Scientist: What is the target?

Colleague: It is the putative carboxypeptidase YodJ from an uncultured Paraclostridium species, possibly just one domain. The site spans helices and loops, mixing hydrophobic and charged side chains. All structures and outcomes here are computational predictions, not measurements.

Scientist: The target sequence is: MKFLSDTSEESRQMDEKAARALEELFQGAKKENITLLGSSAYRSYRSQVKVLNDEISSKGVNYANKYVAKPGKSEHQSGLSIDVTNESRCFDKTSLEAKWLANNAYRFGFILRYPEGKENITGYNYEPWHIRYVGKDAAKDIYERNITLEEYLNHMV

Our starting design, a 94-residue helical minibinder, is: SERELALRELRLQYDFERARERAFDILTSDDPDAARRYAEIAVELERIVDAAPRVPSDTLPEQVSFGLELLAGAPPSPAVERFRRRAREYLASQ

Predicted starting complex, target first:
């Protein structure tokens, strides 16, 4: 599995099952002359929460919020999500790579987590690079019904 | 069935992720009601932890372990202490 050269080792960590599925996805893309790279798979969210808690304890919440970088509210902490890119780092909905990913990720158990037009449901803007492992059965259902993970689980945010 | 168990796992993963985000919001605010909010989150986490043994999962043990770390700074309360005990019991069984 190939990542951009400037990603940290920690940011490349994924759940083992999701990592194997992602490798299959990258190989499937390669067979169609689509080269995908990992740009961020795991975030050190757990470590950032510990740092933030330590700073809050020593200097208070107002100081910590002002001077400590906040960890993102990100699925990446679970090890089930990854941001992908192409070699040019020009990854948007018009890219061949992004179009392939949107139409094929489900075959490998991934969904496009924050699809276009679903922002009021997911709470996030469209992110063509952000995929989440959910398993092949769920991914197929979500893709074919053109819905979100929230809708699939009957949660409306 | 295998499909049914996978759906239950996905549900529990999602519920933990939402509870984690709520706890994080408390950490990044100066909410005077933080103790009550932590207790409410702990009740939800306990419910999820109680369901977890019936769901085979490679990710739920790690999520439950993170829940313990996330609430480490929470003020003592019956709900938080109960969550800690149930979470440790679950993890020990894994």
């Amino acid at each position: 599995m190939k990542f951009l050269s400037d990603t940290s080792e920690e940011s490349r960590q994924m759940d083992e099952k999701a990592a194997r599925a992602l490798e299959e996805l990258f190989q499937g893309a390669k067979k169609e002359n689509i080269t995908l790279l990992g740009s961020s798979a795991y975030r050190s969210y757990r470590s950032q929460v510990k740092v933030l808690n330590d700073e809050i304890s020593s200097k208070g919440v107002n100081y910590a919020n002002k001077y400590v970088a906040k960890p993102g509210k990100s699925e990446h902490q679970s090890g089930l999500s990854i941001d992908v890119t192409n070699e040019s780092r020009c990854f948007d909905k018009t890219s061949l790579e992004a179009k392939w990913l949107a139409n094929n990720a489900y075959r490998f158990g991934f969904i496009l987590r924050y699809p276009e037009g679903k922002e009021n449901i997911t709470g996030y803007n469209y992110e063509p690079w952000h995929i989440r492992y959910v398993g092949k059965d769920a991914a197929k259902d979500i893709y074919e019904r053109n819905i979100t993970l929230e809708e699939y689980l009957n949660h409306m945010v | 069935s295998e499909r049914e168990l996978a759906l239950r796992e996905l549900r529990l993963q999602y519920d933990f992720e939402r509870a984690r985000e709520r706890a994080f919001d408390i950490l990044t605010s100066d909410d005077p009601d933080a103790a009550r909010r932590y207790a409410e989150i702990a009740v939800e986490l306990e419910r999820i932890v109680d369901a977890a043994p019936r769901v085979p999962s490679d990710t739920l043990p790690e999520q439950v372990s993170f829940g313990l770390e996330l609430l480490a700074g929470a003020p003592p309360s019956p709900a938080v202490e109960r969550f800690r005990r149930r979470a440790r019991e679950y993890l020990a069984s894994q």

Suppose I claim that its F24Y/R54G variant binds about as well. True or false?

Colleague: False; this candidate is predicted to bind better and becomes the running best. In the binder's first helix, F24 lies against the target's Y45 and P71, whereas Y24, with its added hydroxyl, meets L52. Loop position 54 makes no lasting contact either way. The shifted ring may help, but neither edit can take sole credit.

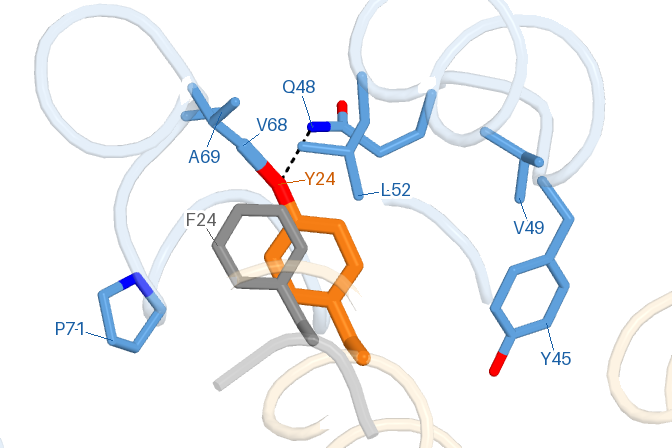
F24Y near target Y45, L52 and P71, with the old side chain gray, the new one orange and target residues blue. The close-ups each come from a single predicted structure, whose polar contacts are dashed; only those that persist from model to model count as bonds in the text.

Scientist: Is L10F/F16M/E17S/R18K tolerated without loss of affinity?

Colleague: No, predicted affinity falls sharply, and no reliable bound arrangement emerges. All these edits lie in the first helix. In the running best, L10 nestles among the target's V134, L149, Y152 and L153, and E17 forms a salt bridge with target R132. Phenylalanine may be too bulky, and serine cannot supply the charge. F16 has no stable contact and R18 sits near the like-charged target R113, but no single cause is isolated.

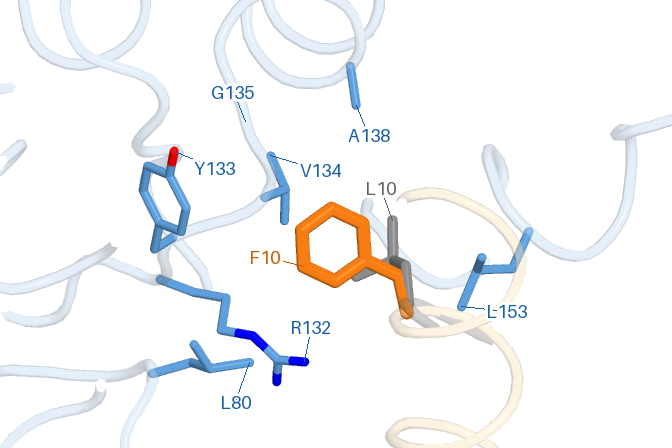
L10F near target R132, V134, A138 and L153.

Scientist: How does L7D/G54R affect the favourability of binding?

Colleague: It is essentially unaffected in the prediction, so the running best stays. In the first helix, D7 keeps leucine's contacts with target Y152 and M156 and adds a hydrogen bond to Y152, as does binder R3. Polar bonding may offset the lost hydrophobic surface. The restored R54 still has no steady partner.

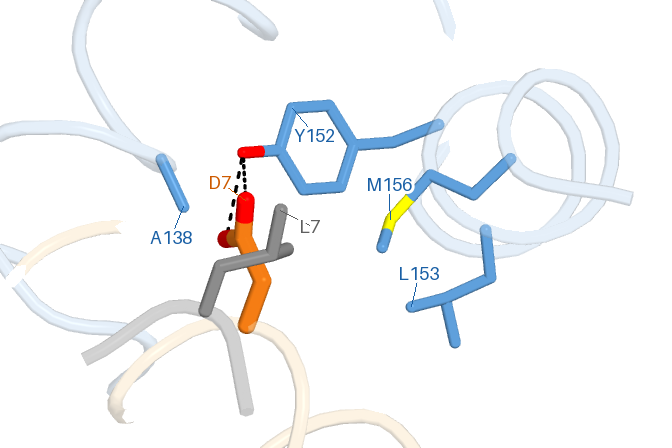
L7D beside target Y152, L153 and M156.

Scientist: Tell me if Y24F/F66Y compromises binding.

Colleague: No, predicted binding is about the same, and neither edit is kept. F24 loses tyrosine's contact with target L52. In the third helix, F66 rests on target Y45, which Y66 only grazes, and binder L7 also leaves target M156. These contacts seem to have some slack, and the hydroxyl at 24 looks dispensable here.

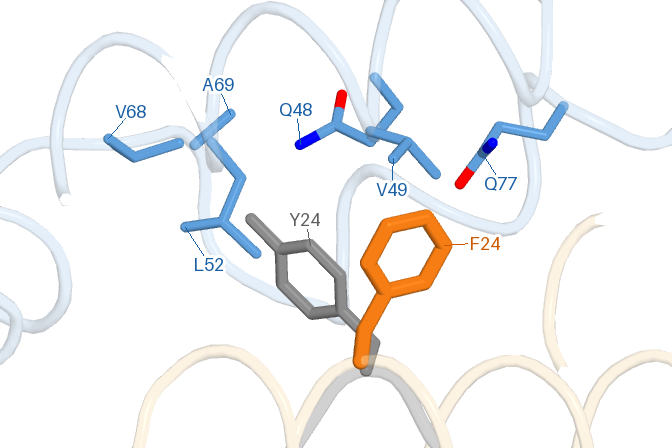
Y24F near target V49, L52 and V68.

Scientist: My claim is that F66W/E69W and the running best bind about equally. Is that true?

Colleague: No, the candidate is predicted to bind worse. W66 touches target Y45 and V49, while W69, also in the third helix, contacts V49 and hydrogen-bonds to N53. However, binder E69's salt bridge with target R46 is gone. Added aromatic surface may not repay that loss, or the large rings may fit awkwardly.

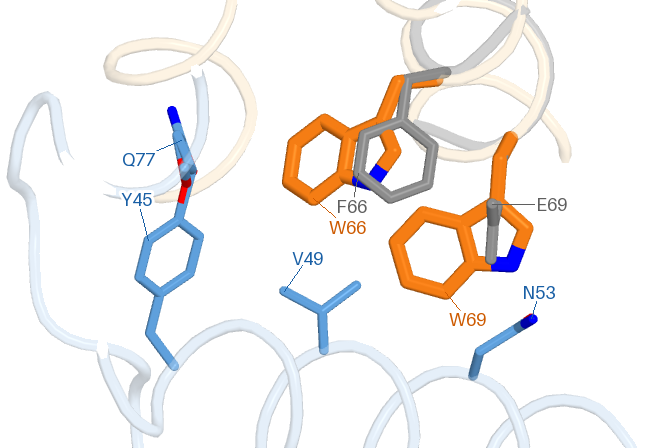
F66W/E69W near target Y45, V49 and N53, with the old binder laid onto the new pose.

Scientist: Does affinity survive Q13R/E17K/L27Y/L70Y?

Colleague: No, it is predicted to drop steeply, with no dependable placement of the binder. Beforehand, Q13 leans on target L80, L70 skims target Y45, and L27 has no regular partner. E17K puts a positive charge where glutamate pairs with target R132, and Q13R adds another a helical turn away. Repulsion is plausible, though the tyrosines could contribute.

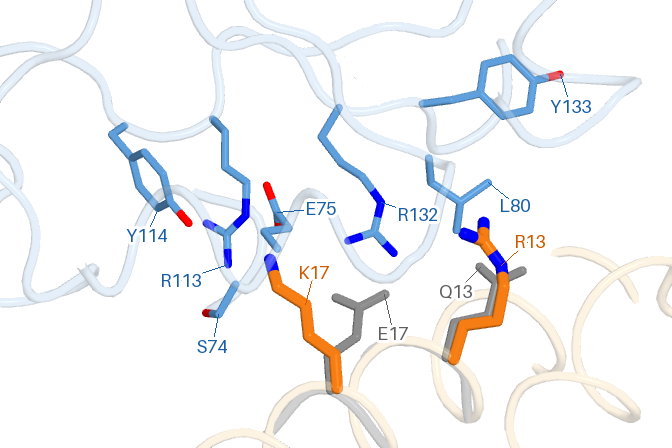
E17K and Q13R near target E75, L80, R113 and R132, with the variant laid onto the earlier design's pose.

Scientist: What happens to the favourability of binding with F66N/E69Y?

Colleague: It goes down in the prediction. Neither new side chain holds on to the target, so both F66's packing on target Y45 and E69's salt bridge with target R46 vanish. Both candidates replacing E69 fare worse, which suggests its charge helps, but both also change position 66.

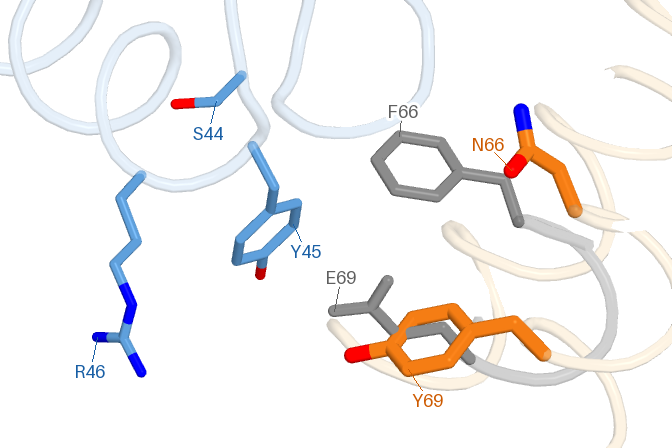
F66N/E69Y near target S44, Y45 and R46.

Scientist: Does L7D/F16L/Y24T/F66R compromise binding?

Colleague: No, modelled binding stays about level, and the running best stands. D7 and binder R3 again hydrogen-bond to target Y152, while L16 makes no lasting contact. The smaller T24 touches target G72 instead of L52. R66 trades target Y45 for packing and hydrogen bonding with Y42, plus a bond to Q77's backbone. Binder R20 loses its bond to the backbone of target S74. Gains and losses may cancel, and neither 24 nor 66 strictly needs a ring.

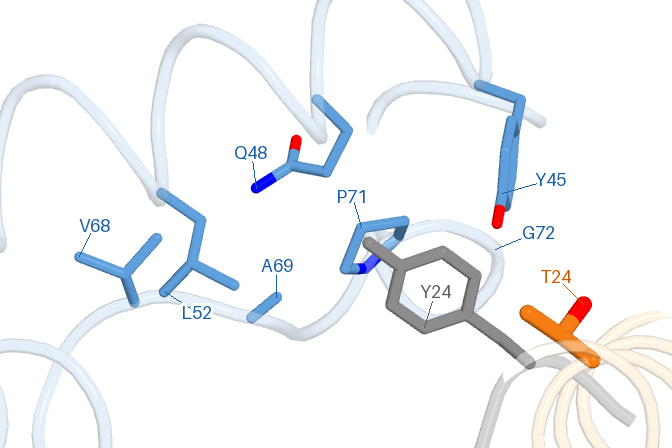
Y24T near target L52, P71 and G72.

Scientist: True or false: D58Y/F66K binds about as well as the running best?

Colleague: False; its predicted binding is weaker. D58, in the third helix, sits close to the target's acidic D15 and E16. Tyrosine removes that like charge but only brushes D15 and K17, and binder T59 switches from packing to hydrogen bonding with D15. K66 gives up target Y45 and scarcely reaches Y42. Unlike arginine, it finds no substitute bonds, which may explain the decline.

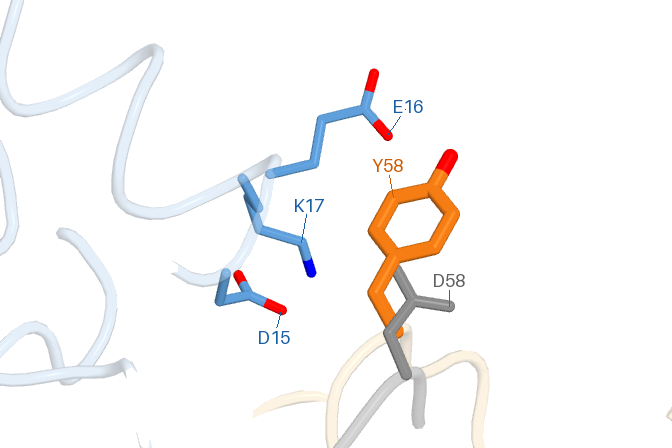
D58Y beside target D15, E16 and K17.

Scientist: Is L10F/F16S/E17A/L70Y tolerated?

Colleague: No, predicted affinity is far lower, with no trustworthy bound structure. Again a bulkier ring replaces L10 in the target's hydrophobic patch, and E17's bridge to target R132 becomes impossible. F16 and L70 have little contact to lose, though their edits might disturb the fold. Since L10F only appears alongside an E17 edit, its own cost is unknown.

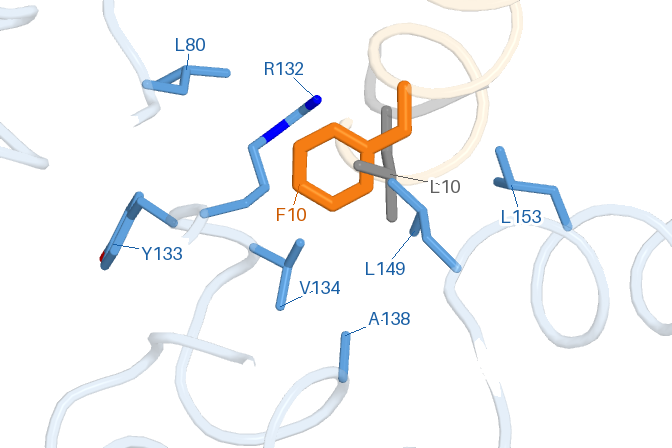
L10F among target V134, A138, L149 and L153.

Scientist: How does binding respond to R11H/L27F?

Colleague: It becomes less favourable in the model. In the first helix, R11 lies against target L153 and hydrogen-bonds to its backbone; the shorter histidine keeps only the packing. F27 gains contacts with target L52 and I56, and its backbone bonds to N65. Those additions may not make up for arginine's lost bond.

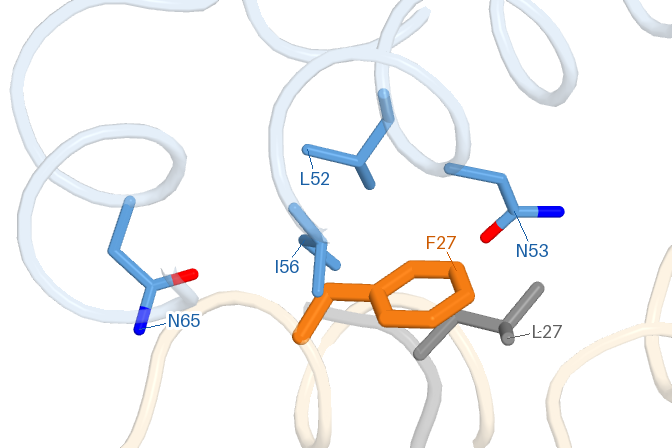
L27F near target L52, I56 and N65.

Scientist: Tell me whether R8L/V43E/Q63M/R85E compromises binding.

Colleague: It doesn't; it strengthens predicted binding, and this candidate becomes the running best. The edits fall in the first through fourth helices, respectively. None of the old side chains steadily touches the target, and of the new ones only M63 grazes it, at S78. Binder E17 now hydrogen-bonds to S78 instead of just resting on it. The contacts don't clearly explain the gain; a more negative overall charge or altered helix packing might contribute.

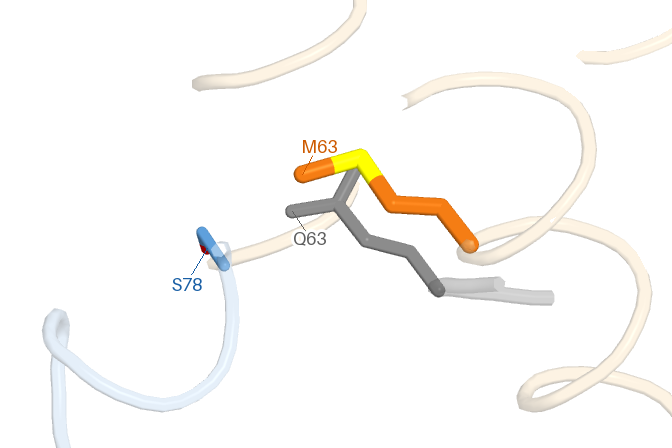
Q63M beside target S78.

Scientist: I claim D58E/V64A and the running best bind about equally. True or false?

Colleague: False; it is predicted to bind better and takes over as the running best. E58 remains near the target's acidic D15 and E16, but now packs against E16 and hydrogen-bonds to its backbone. The extra methylene may provide useful reach despite the like charges. Position 64, in the same helix, has no steady contact before or after, though its edit could still contribute.

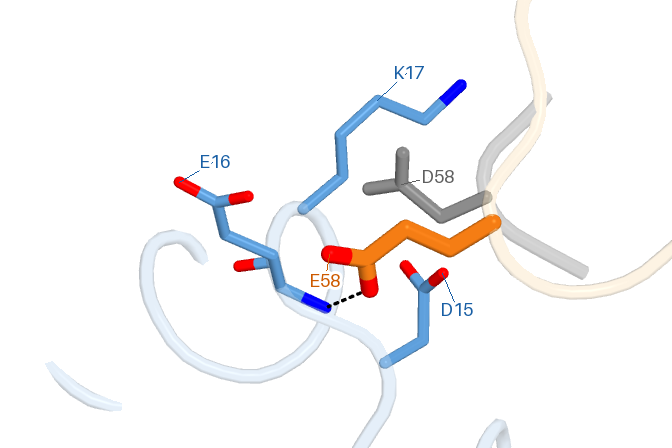
D58E beside target D15, E16 and K17.

Scientist: Can the binder take E17Y/T59Q without losing affinity?

Colleague: No, the predicted loss is large. Y17 lies against target S74 and E75 and bonds to the backbones of K73 and E75, but the R132 salt bridge disappears. Q59 swaps threonine's packing on target D15 and L80 for a bond to S78's backbone. Binder E9, Q13 and R20 also lose contacts with target K17, L80 and G72, respectively. New hydrogen bonds apparently cannot replace the charge pair and packing.

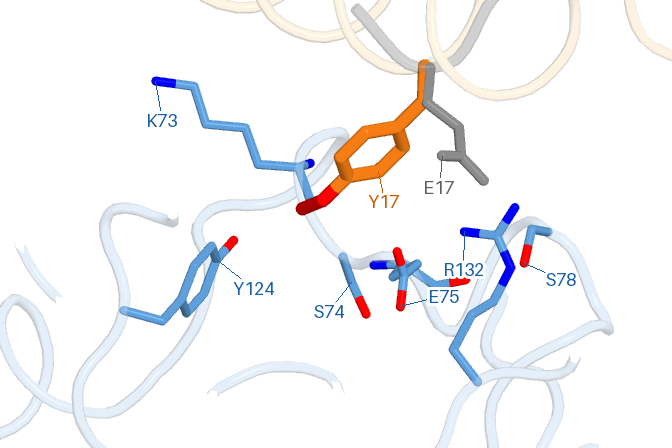
E17Y near target K73, S74, E75 and R132.

Scientist: How is the favourability of binding affected by R11Q/P56A?

Colleague: It is predicted to go down. Like histidine, Q11 keeps the packing on target L153 but loses the backbone bond, suggesting that arginine's long, hydrogen-donating side chain matters. In a loop, A56 loses proline's faint contact with target K17. Binder E9's bridge to K17 and R20's hold on target G72 also go, although binder L10 gains target Y152 and binder R18 pairs with target E75.

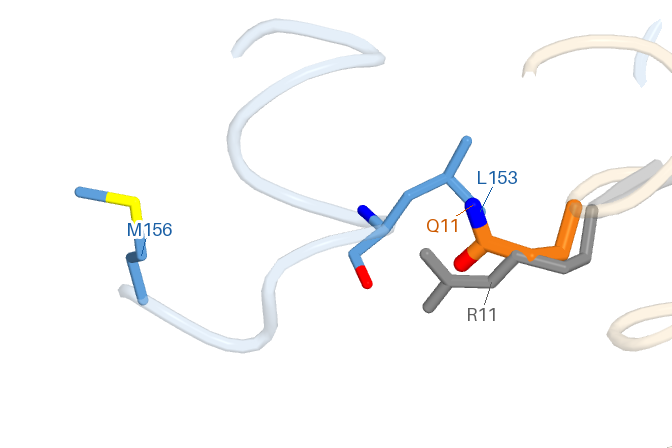
R11Q beside target L153 and M156.

Scientist: Which design comes out best overall?

Colleague: The one carrying F24Y/R54G, R8L/V43E/Q63M/R85E and D58E/V64A. It is predicted to bind far better than the start, with a confidently modelled interface. Its sequence is: SERELALLELRLQYDFERARERAYDILTSDDPDAARRYAEIAEELERIVDAAPGVPSETLPEMASFGLELLAGAPPSPAVERFRERAREYLASQ

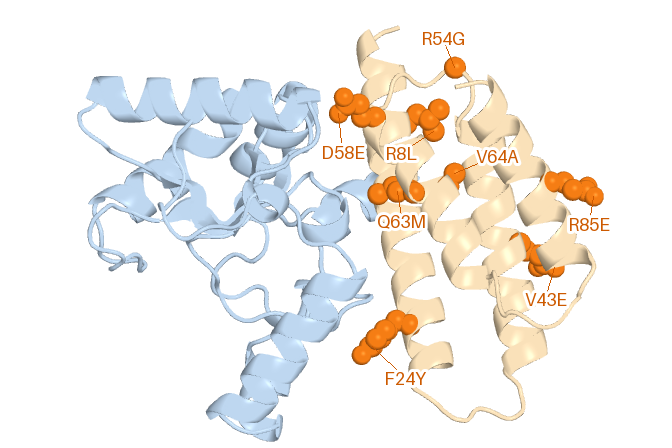
The final complex, with the target pale blue, the binder pale orange and side chains differing from the start as orange spheres.

Scientist: So what does this target want from a binder?

Colleague: The predictions favor a first helix with L10 and Y14 covering the hydrophobic patch around target L149 and L153, arginine at 11 reaching L153's backbone, and glutamate at 17 pairing with target R132. Every candidate replacing E17 fares far worse, although always with other edits. Binder R3, E9 and D25 add salt bridges to target D137, K17 and K73, while R20 and Y24 hold the target loop around G72.

On the third helix, they favor glutamate at 58 against target E16, compact T59 against D15 and L80, and F66 on Y45. Positions 7, 24 and 66 accept some polar replacements that find other contacts. They argue against removing the charge at 17 or shortening R11 and, more tentatively, against enlarging L10 or putting aromatics at 69, although E69's salt bridge is absent from the final model. Extra contacts alone do not reliably improve predicted binding.